Side-chain substitutions in a minibinder for a bacterial ABC transporter protein

The target is a bacterial protein containing a branched-chain amino acid ATP-binding cassette (ABC) transporter C-terminal domain. The site spans several of its beta strands and the neighboring helices and loops.

Target sequence: MGIGRAFQIVQLLEELSTLENVIIGAFVNIESIYKAKEKALAMLDFIGLYNKRNYMVGELTIADKKLLEMARALATNPKLLMLDEVMAGLTPVEFNEIVKKIKEINKTGVTIMLIEHIMQVVMAVSDRIIVLDKGAKIADGPPEEIVKNKKVIKAYLGSDENVRG

Starting minibinder, 68 residues: RLDPDVEGEPDLDVPPDVIAAVRAENARPPVLRFSSNPNSEIEVSVEDDLLRVRYRGDPRPVAFGLIR

This is the structural model for those sequences.
């Protein structure tokens, strides 16, 4: 019986620096403080936050906080990264930056699953989209097919028949 | 009870090393999740060499975007 569980990432620790938050993630699998710090610095460099490693969390933008959360998660060496509603509230520039980093993370061999209520978000990065409505799978396919799928359109717009009836 | 949680159990074809990691209960870390929704719950398991994802959350339609 193979039962796996998702590990939840706790909130960023506001009283700790950017680097210190990632070190905590690295300690999940690394016992040495030296090795944990080395891993954390590598993850910050990878995610594009190395120059802000000494910033306190409160000094970071919302987008930087999302990147920091991803760096802390990556420091644990995951095989699957599940991102649940992470793209909400971003400017178009910030959205594109996060999309770029999601793709870079995937290129390192990490499988990524986005879970979003806004279709535009998953369309930007995913190679396969599965849409659930009220527990039922109503669509499964590449983004270009999903955007045209009448069941998907109807589910996100509600009952168009009531408007026309 | 007002609304039941939205549930979905898609079975996904993910890379074999993801399957192996989920099957190894002592392996660290097999799966990590970030969530801004305190009412959502996600569980993963392996069924017939497929990754089963159980989602309980917001009753709105939900999209799972896979990047393999």
């Amino acid at each position: 019986m193979g039962i796996g569980r998702a590990f939840q990432i706790v909130q960023l620790l506001e009283e700790l620096s950017t680097l210190e938050n990632v070190i905590i993630g690295a300690f999940v699998n690394i016992e040495s403080i030296y090795k944990a710090k080395e891993k954390a610095l590598a993850m910050l460099d990878f995610i594009g936050l190395y120059n802000k490693r000494n910033y306190m969390v409160g000094e970071l933008t919302i987008a930087d906080k999302k990147l920091l959360e991803m760096a802390r998660a990556l420091a644990t060496n995951p095989k699957l990264l599940m991102l649940d509603e992470v793209m909400a509230g971003l400017t178009p520039v910030e959205f594109n930056e996060i999309v770029k980093k999601i793709k870079e993370i995937n290129k390192t061999g990490v499988t990524i699953m986005l879970i979003e209520h806004i279709m535009q978000v998953v369309m930007a990065v995913s190679d396969r989209i599965i849409v659930l409505d009220k527990g039922a799978k109503i669509a499964d396919g590449p983004p270009e097919e999903i955007v045209k799928n009448k069941k998907v359109i109807k589910a996100y717009l509600g009952s168009d028949e009531n408007v026309r009836g | 009870r007002l609304d039941p949680d939205v549930e979905g159990e898609p079975d996904l074809d993910v890379p074999p090393d993801v399957i192996a990691a989920v099957r190894a209960e002592n392996a660290r870390p097999p799966v990590l999740r970030f969530s801004s929704n305190p009412n959502s719950e996600i569980e993963v398991s392996v069924e017939d060499d497929l990754l089963r994802v159980r989602y309980r959350g917001d009753p709105r339609p939900v999209a799972f975007g896979l990047i393999r």

All structures and outcomes here are computed, so experiments might tell a different story. Each trial alters the working design, the best binder so far, and is compared with it.

1. What happens on changing Val46 to Asn, at a binder strand position with no lasting target contact? Predicted affinity decreases sharply, and Val stays. The variant cannot be placed reliably on the target. Asn suits beta strands less well than Val, so the substitution may disturb the binder's own fold.

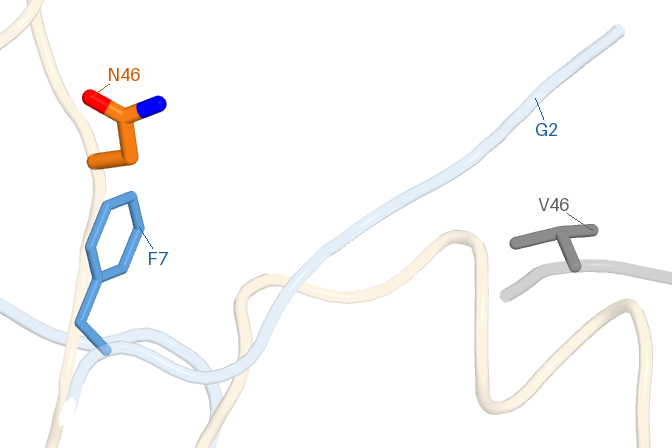
Val46 to Asn, overlaid on the earlier pose near target Gly2 and Phe7, with the old side chain gray, the new one orange and target residues blue. Throughout, dashed lines are the polar contacts of just the one model drawn; the discussion ignores those that don't recur across predictions.

2. What about Arg60 to Ala with Arg68 to Lys? Arg60 rests against target His117, while Arg68 forms a salt bridge with target Asp127 near the like-charged Arg128. Predicted affinity is about the same, and neither is kept. Ala60 only grazes the target, and Lys68 retains a backbone hydrogen bond to Asp127. Losing an attraction and a repulsion together may roughly balance out.

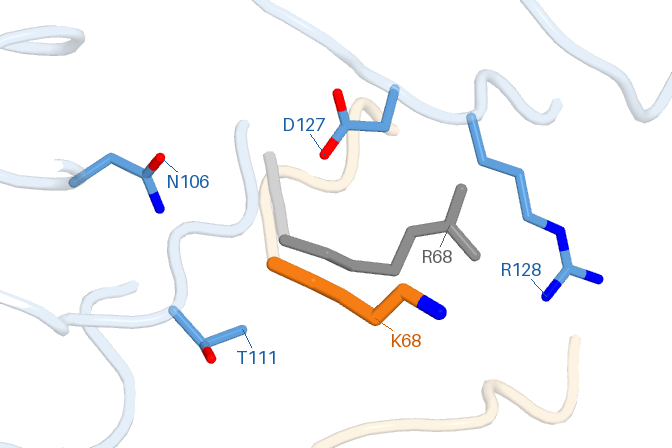
Arg68 to Lys near target Asn106, Asp127 and Arg128.

3. How does the binder respond to Asp13 to Leu with Ile42 to Asn? Asp13 pairs with target Arg128, and Ile42 lies against target Asp84 and Ile115. The modelled interaction hardly changes, so both are set aside. The Arg128 salt bridge goes, but Asn42 still meets Ile115, and new packing elsewhere may compensate.

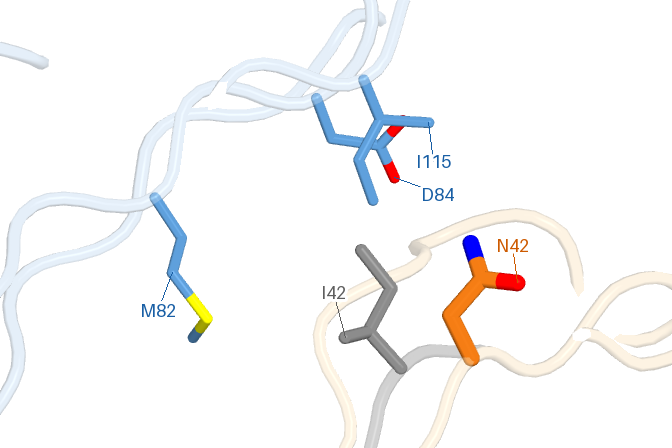
Ile42 to Asn beside target Met82, Asp84 and Ile115.

4. What does Phe64 to Ser do in the binder's last strand? The ring contacts target Met113, Ile115 and Leu132, while the backbone hydrogen-bonds to target Ile130. The substitution is computed to be unfavorable and is dropped. No dependable pose emerges, but small, polar Ser probably cannot cover this hydrophobic patch.

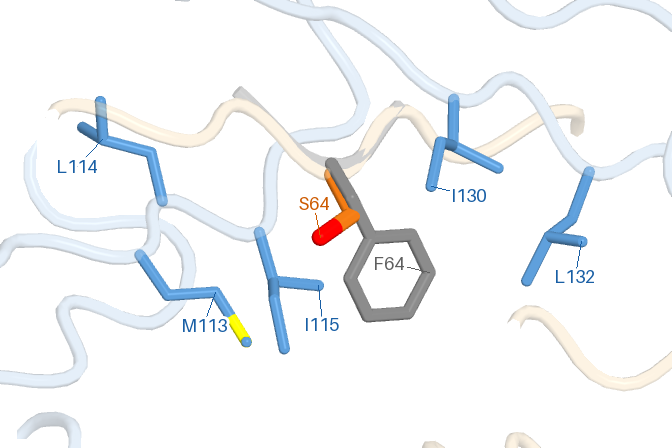
Phe64 to Ser among target Met113, Ile115, Ile130 and Leu132.

5. Does Glu25 to Asn matter, in a helix position that just brushes target Ile3? Predicted affinity holds roughly level, and Glu remains. Asn makes no persistent contact, suggesting that this position adds little to the interface.

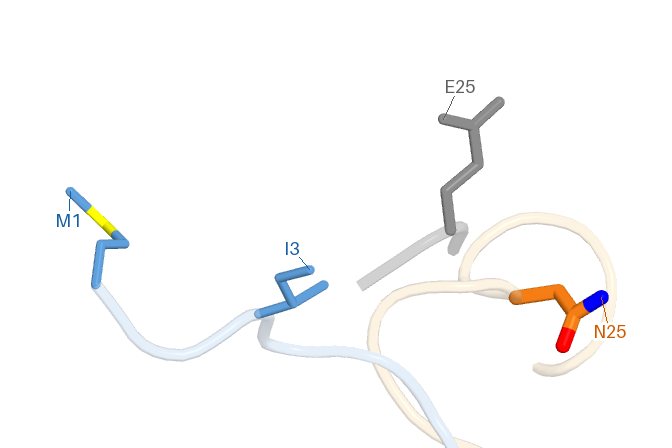
Glu25 to Asn near target Met1 and Ile3.

6. What follows from Leu32 to Ala? Leu touches target Ala73 and Thr76, and its backbone pairs with target Leu80 and Met82. The substitution is computed to be about neutral and is not adopted. Ala keeps only the Ala73 contact, while binder Ser45 reaches target Ile3. The lost contacts appear dispensable.

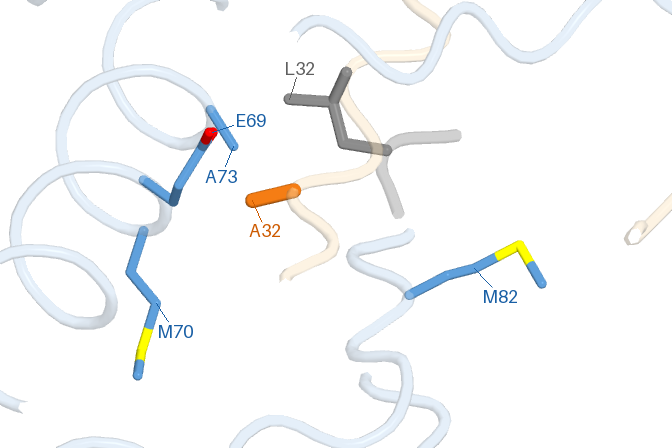
Leu32 to Ala near target Ala73 and Met82, with the old binder overlaid on the new pose.

7. What comes of Gly65 to Asp, where Gly shares a backbone hydrogen bond with target Leu114? The variant is expected to bind about as well, and Gly stays. Asp preserves that bond, contacts target Leu114, Ser126 and Ile129, and hydrogen-bonds to the backbone of target Val122. The pose shifts, and losses at binder positions 31 to 33 may offset these gains.

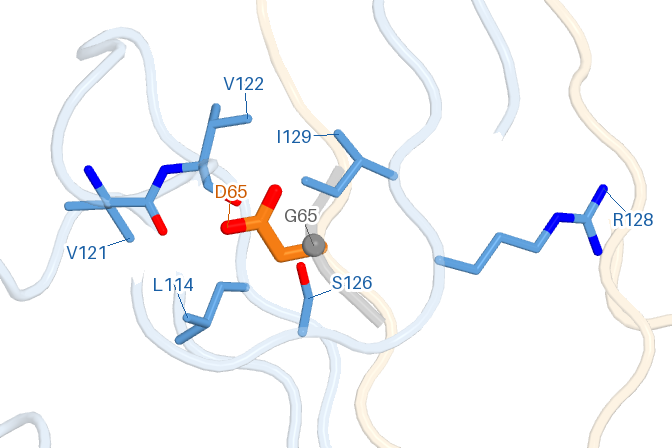
Gly65 to Asp among target Leu114, Val122, Ser126 and Ile129.

8. How does Arg33 to Ala fare, given that Arg touches target Gln8 and forms a salt bridge with target Asp84? The modelled interaction is essentially as strong as before, and Arg is retained. Ala merely skims target Phe7 and Met82. The salt bridge may be worth little, as is common when water competes for the charges.

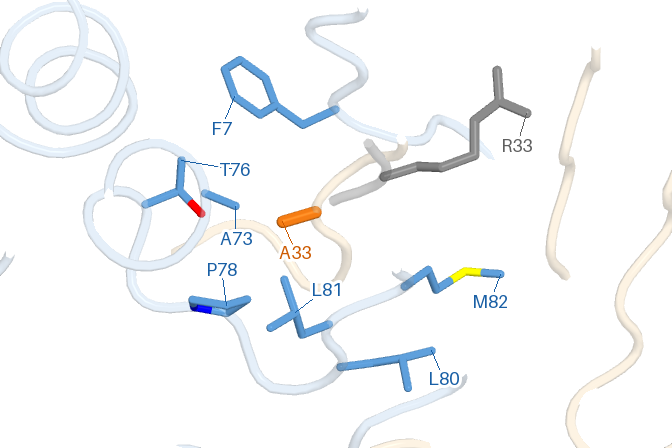
Arg33 to Ala near target Phe7 and Met82.

9. What is the effect of Pro29 to Arg, where the loop proline lightly touches target Phe7 and Pro78? Predicted affinity increases, and Arg29 enters the working design. Arg has no stable target contact, so its own contacts do not explain the gain. The pose shifts: binder Phe34 meets target Met82, while binder positions 31 to 33 lose contacts. Removing proline's backbone constraint may let the loop settle differently.

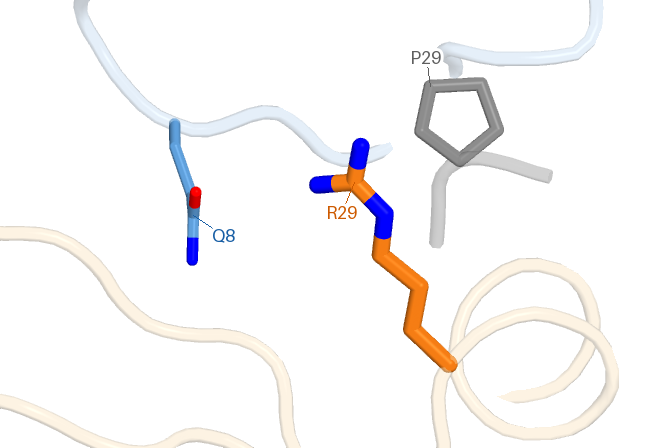
Pro29 to Arg near target Gln8, with the old binder overlaid on the new pose.

10. What if Arg29 to Lys accompanies Arg33 to Phe, when neither arginine now holds a target contact? The variant is expected to be a weaker binder, so both arginines stay. Lys29 grazes target Val28, Phe33 meets target Ala73, and binder Tyr55 leaves target Leu132. Other contacts form, including a salt bridge, so the cause is unclear and neither substitution can be blamed alone.

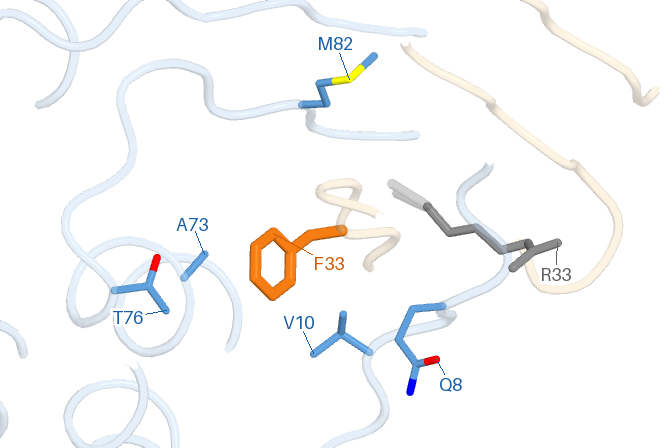
Arg33 to Phe near target Ala73 and Met82, with the old binder overlaid on the new pose.

11. How do Phe64 to Met and Gly65 to Ile work together? Phe covers target Met113, Ile115 and Leu132, and Gly pairs with the backbone of target Leu114. Predicted affinity barely moves, and the pair is not kept. Met64 packs only against Leu132, while Ile65 reaches target residues including Val121, Val122 and Ile129. Both keep their backbone bonds, and packing gained at one position may replace that lost at the other.

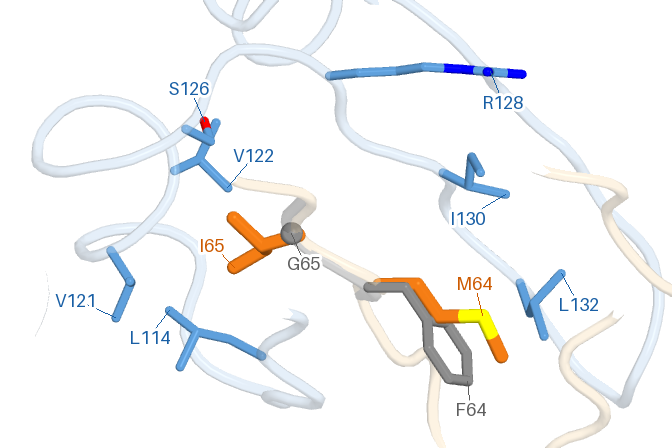
Phe64 to Met and Gly65 to Ile among target Leu114, Val121, Val122 and Leu132.

12. Does Val14 to Ala make a difference, in a loop where Val scarcely reaches target Thr111? It is computed to be roughly neutral, leaving the working design as it was. Ala has no lasting contact, and there was probably little to lose.

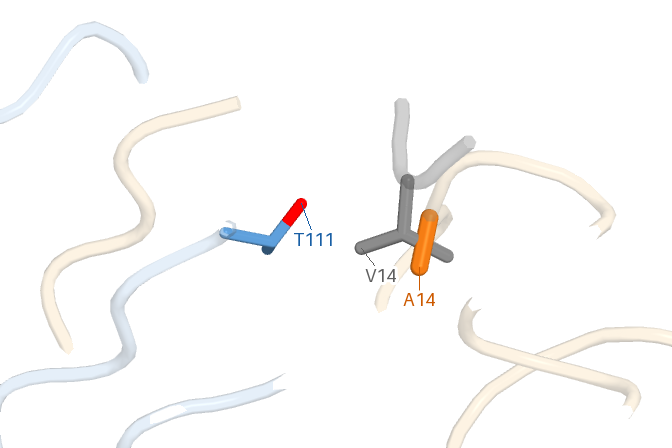
Val14 to Ala beside target Thr111.

13. And Val62 to Ala, where Val sits against target His117 and Leu132? The modelled interaction stays much the same, and Val remains. Ala gives up the packing but keeps the backbone hydrogen bond to Leu132, suggesting that strand pairing matters more here than the side chain.

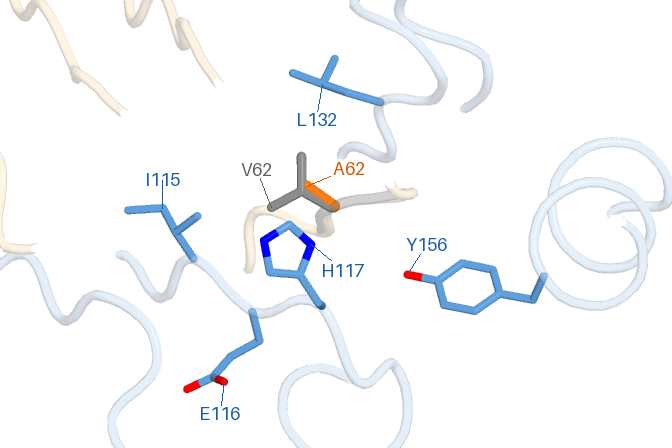
Val62 to Ala near target His117 and Leu132.

14. What does Pro10 to Val do in the first strand, where Pro has no steady target contact in the working design? The modelled interaction gets much stronger, and Val10 is carried forward. Val nestles against target Ile130 and Leu132, binder Val6 meets target Lys134, and binder Asp58 hydrogen-bonds to target His117. Hydrophobic and beta-branched, Val probably both suits the strand and covers the target's nonpolar surface.

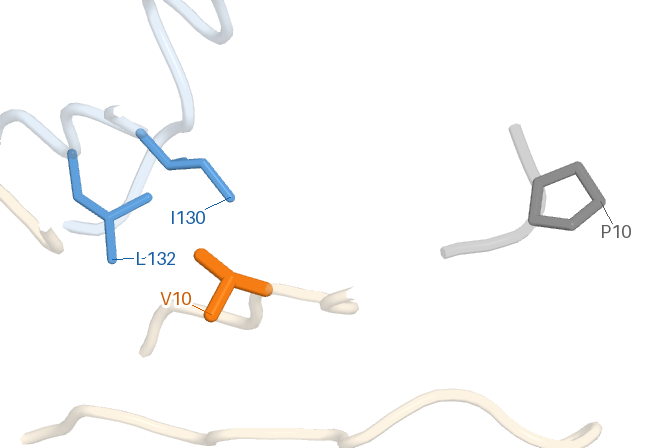
Pro10 to Val beside target Ile130 and Leu132, with the old binder overlaid on the new pose.

15. What results from Leu12 to Phe with Ser40 to His? Leu12 contacts target Met113 and Ile130, while Ser40 now has no regular target partner. The pair is computed to be favorable and joins the working design. Phe12 keeps those contacts and adds target Arg128, and His40 hydrogen-bonds to target Asp84 and Glu85, although binder Arg68 loses its salt bridge. Broader packing, polar bonds to the acidic patch, or both could explain the gain.

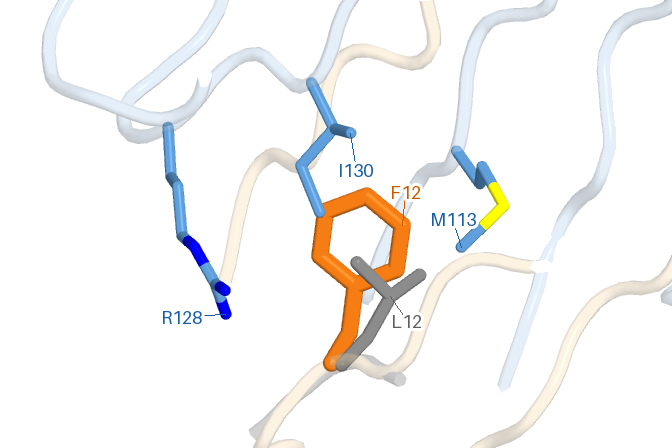
Leu12 to Phe among target Met113, Arg128 and Ile130.

16. How does Phe64 to Tyr compare, with Phe now resting on target Ile115 and Leu132? Predicted affinity decreases, so Phe stays. Tyr makes the same contacts, but binder Phe12 loses touch with target Arg128. The added hydroxyl may be costly to bury in this nonpolar patch, though the contacts alone do not settle it.

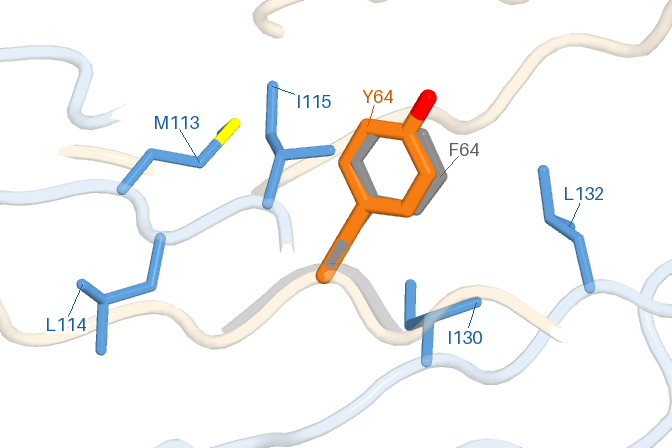
Phe64 to Tyr among target Ile115, Ile130 and Leu132.

17. What happens with Val18 to Asp and Gly65 to Glu? Val18, in the helix, touches target Lys79, Leu80 and Thr111, and Gly65 bonds to the backbone of target Leu114. The modelled interaction gets weaker, and both are discarded. Asp18 hydrogen-bonds to Thr111 but loses Leu80. Glu65 lies against target Leu114, Val121 and Ile129, while binder Ala63 loses target Met119 and Val122. Charges near hydrophobic surfaces may be costly, but Asp was tolerated at binder position 65, and neither substitution is tested alone.

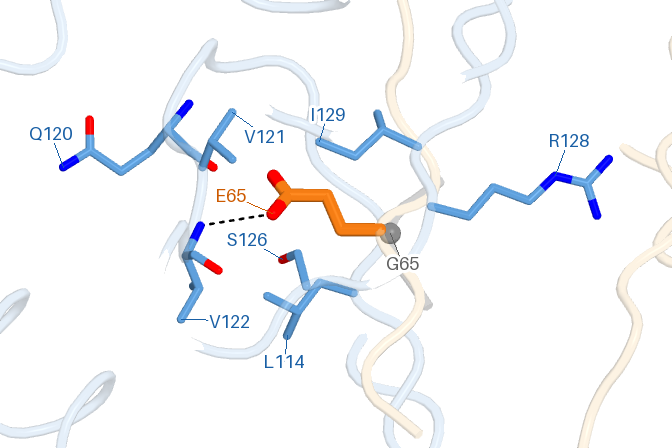
Gly65 to Glu among target Leu114, Val121, Val122 and Ile129.

The best design overall comes from trial 15 and carries Pro10 to Val, Leu12 to Phe, Pro29 to Arg and Ser40 to His. It is expected to be a much stronger binder than the start, and its interface is modelled with confidence.

Final sequence: RLDPDVEGEVDFDVPPDVIAAVRAENARRPVLRFSSNPNHEIEVSVEDDLLRVRYRGDPRPVAFGLIR

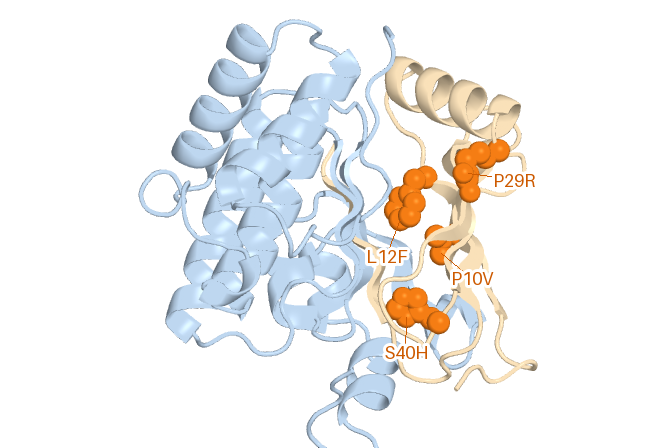
The final complex, with the target pale blue, the binder pale orange and side chains that differ from the start as orange spheres.

For this target, the predictions favor a binder whose residues 62 to 67 pair backbone to backbone with the site, supported by hydrophobic cover over target Met113, Ile115, Ile130 and Leu132. Val at binder position 10 gives the largest predicted gain, and Phe is preferred at 64. Aromatic Phe12 and hydrogen-bonding His40, which faces target Asp84 and Glu85, are favored as a pair. Arg is favored over Pro at binder position 29, perhaps through loop shape.

The predictions argue against the hydroxyl-bearing Ser and Tyr at binder position 64, Asn in place of the strand's Val46, and the combinations of Lys29 with Phe33 and Asp18 with Glu65. They tolerate smaller side chains at binder positions 14, 25, 32, 33 and 62, and show no net benefit in any variant that adds a side chain at 65.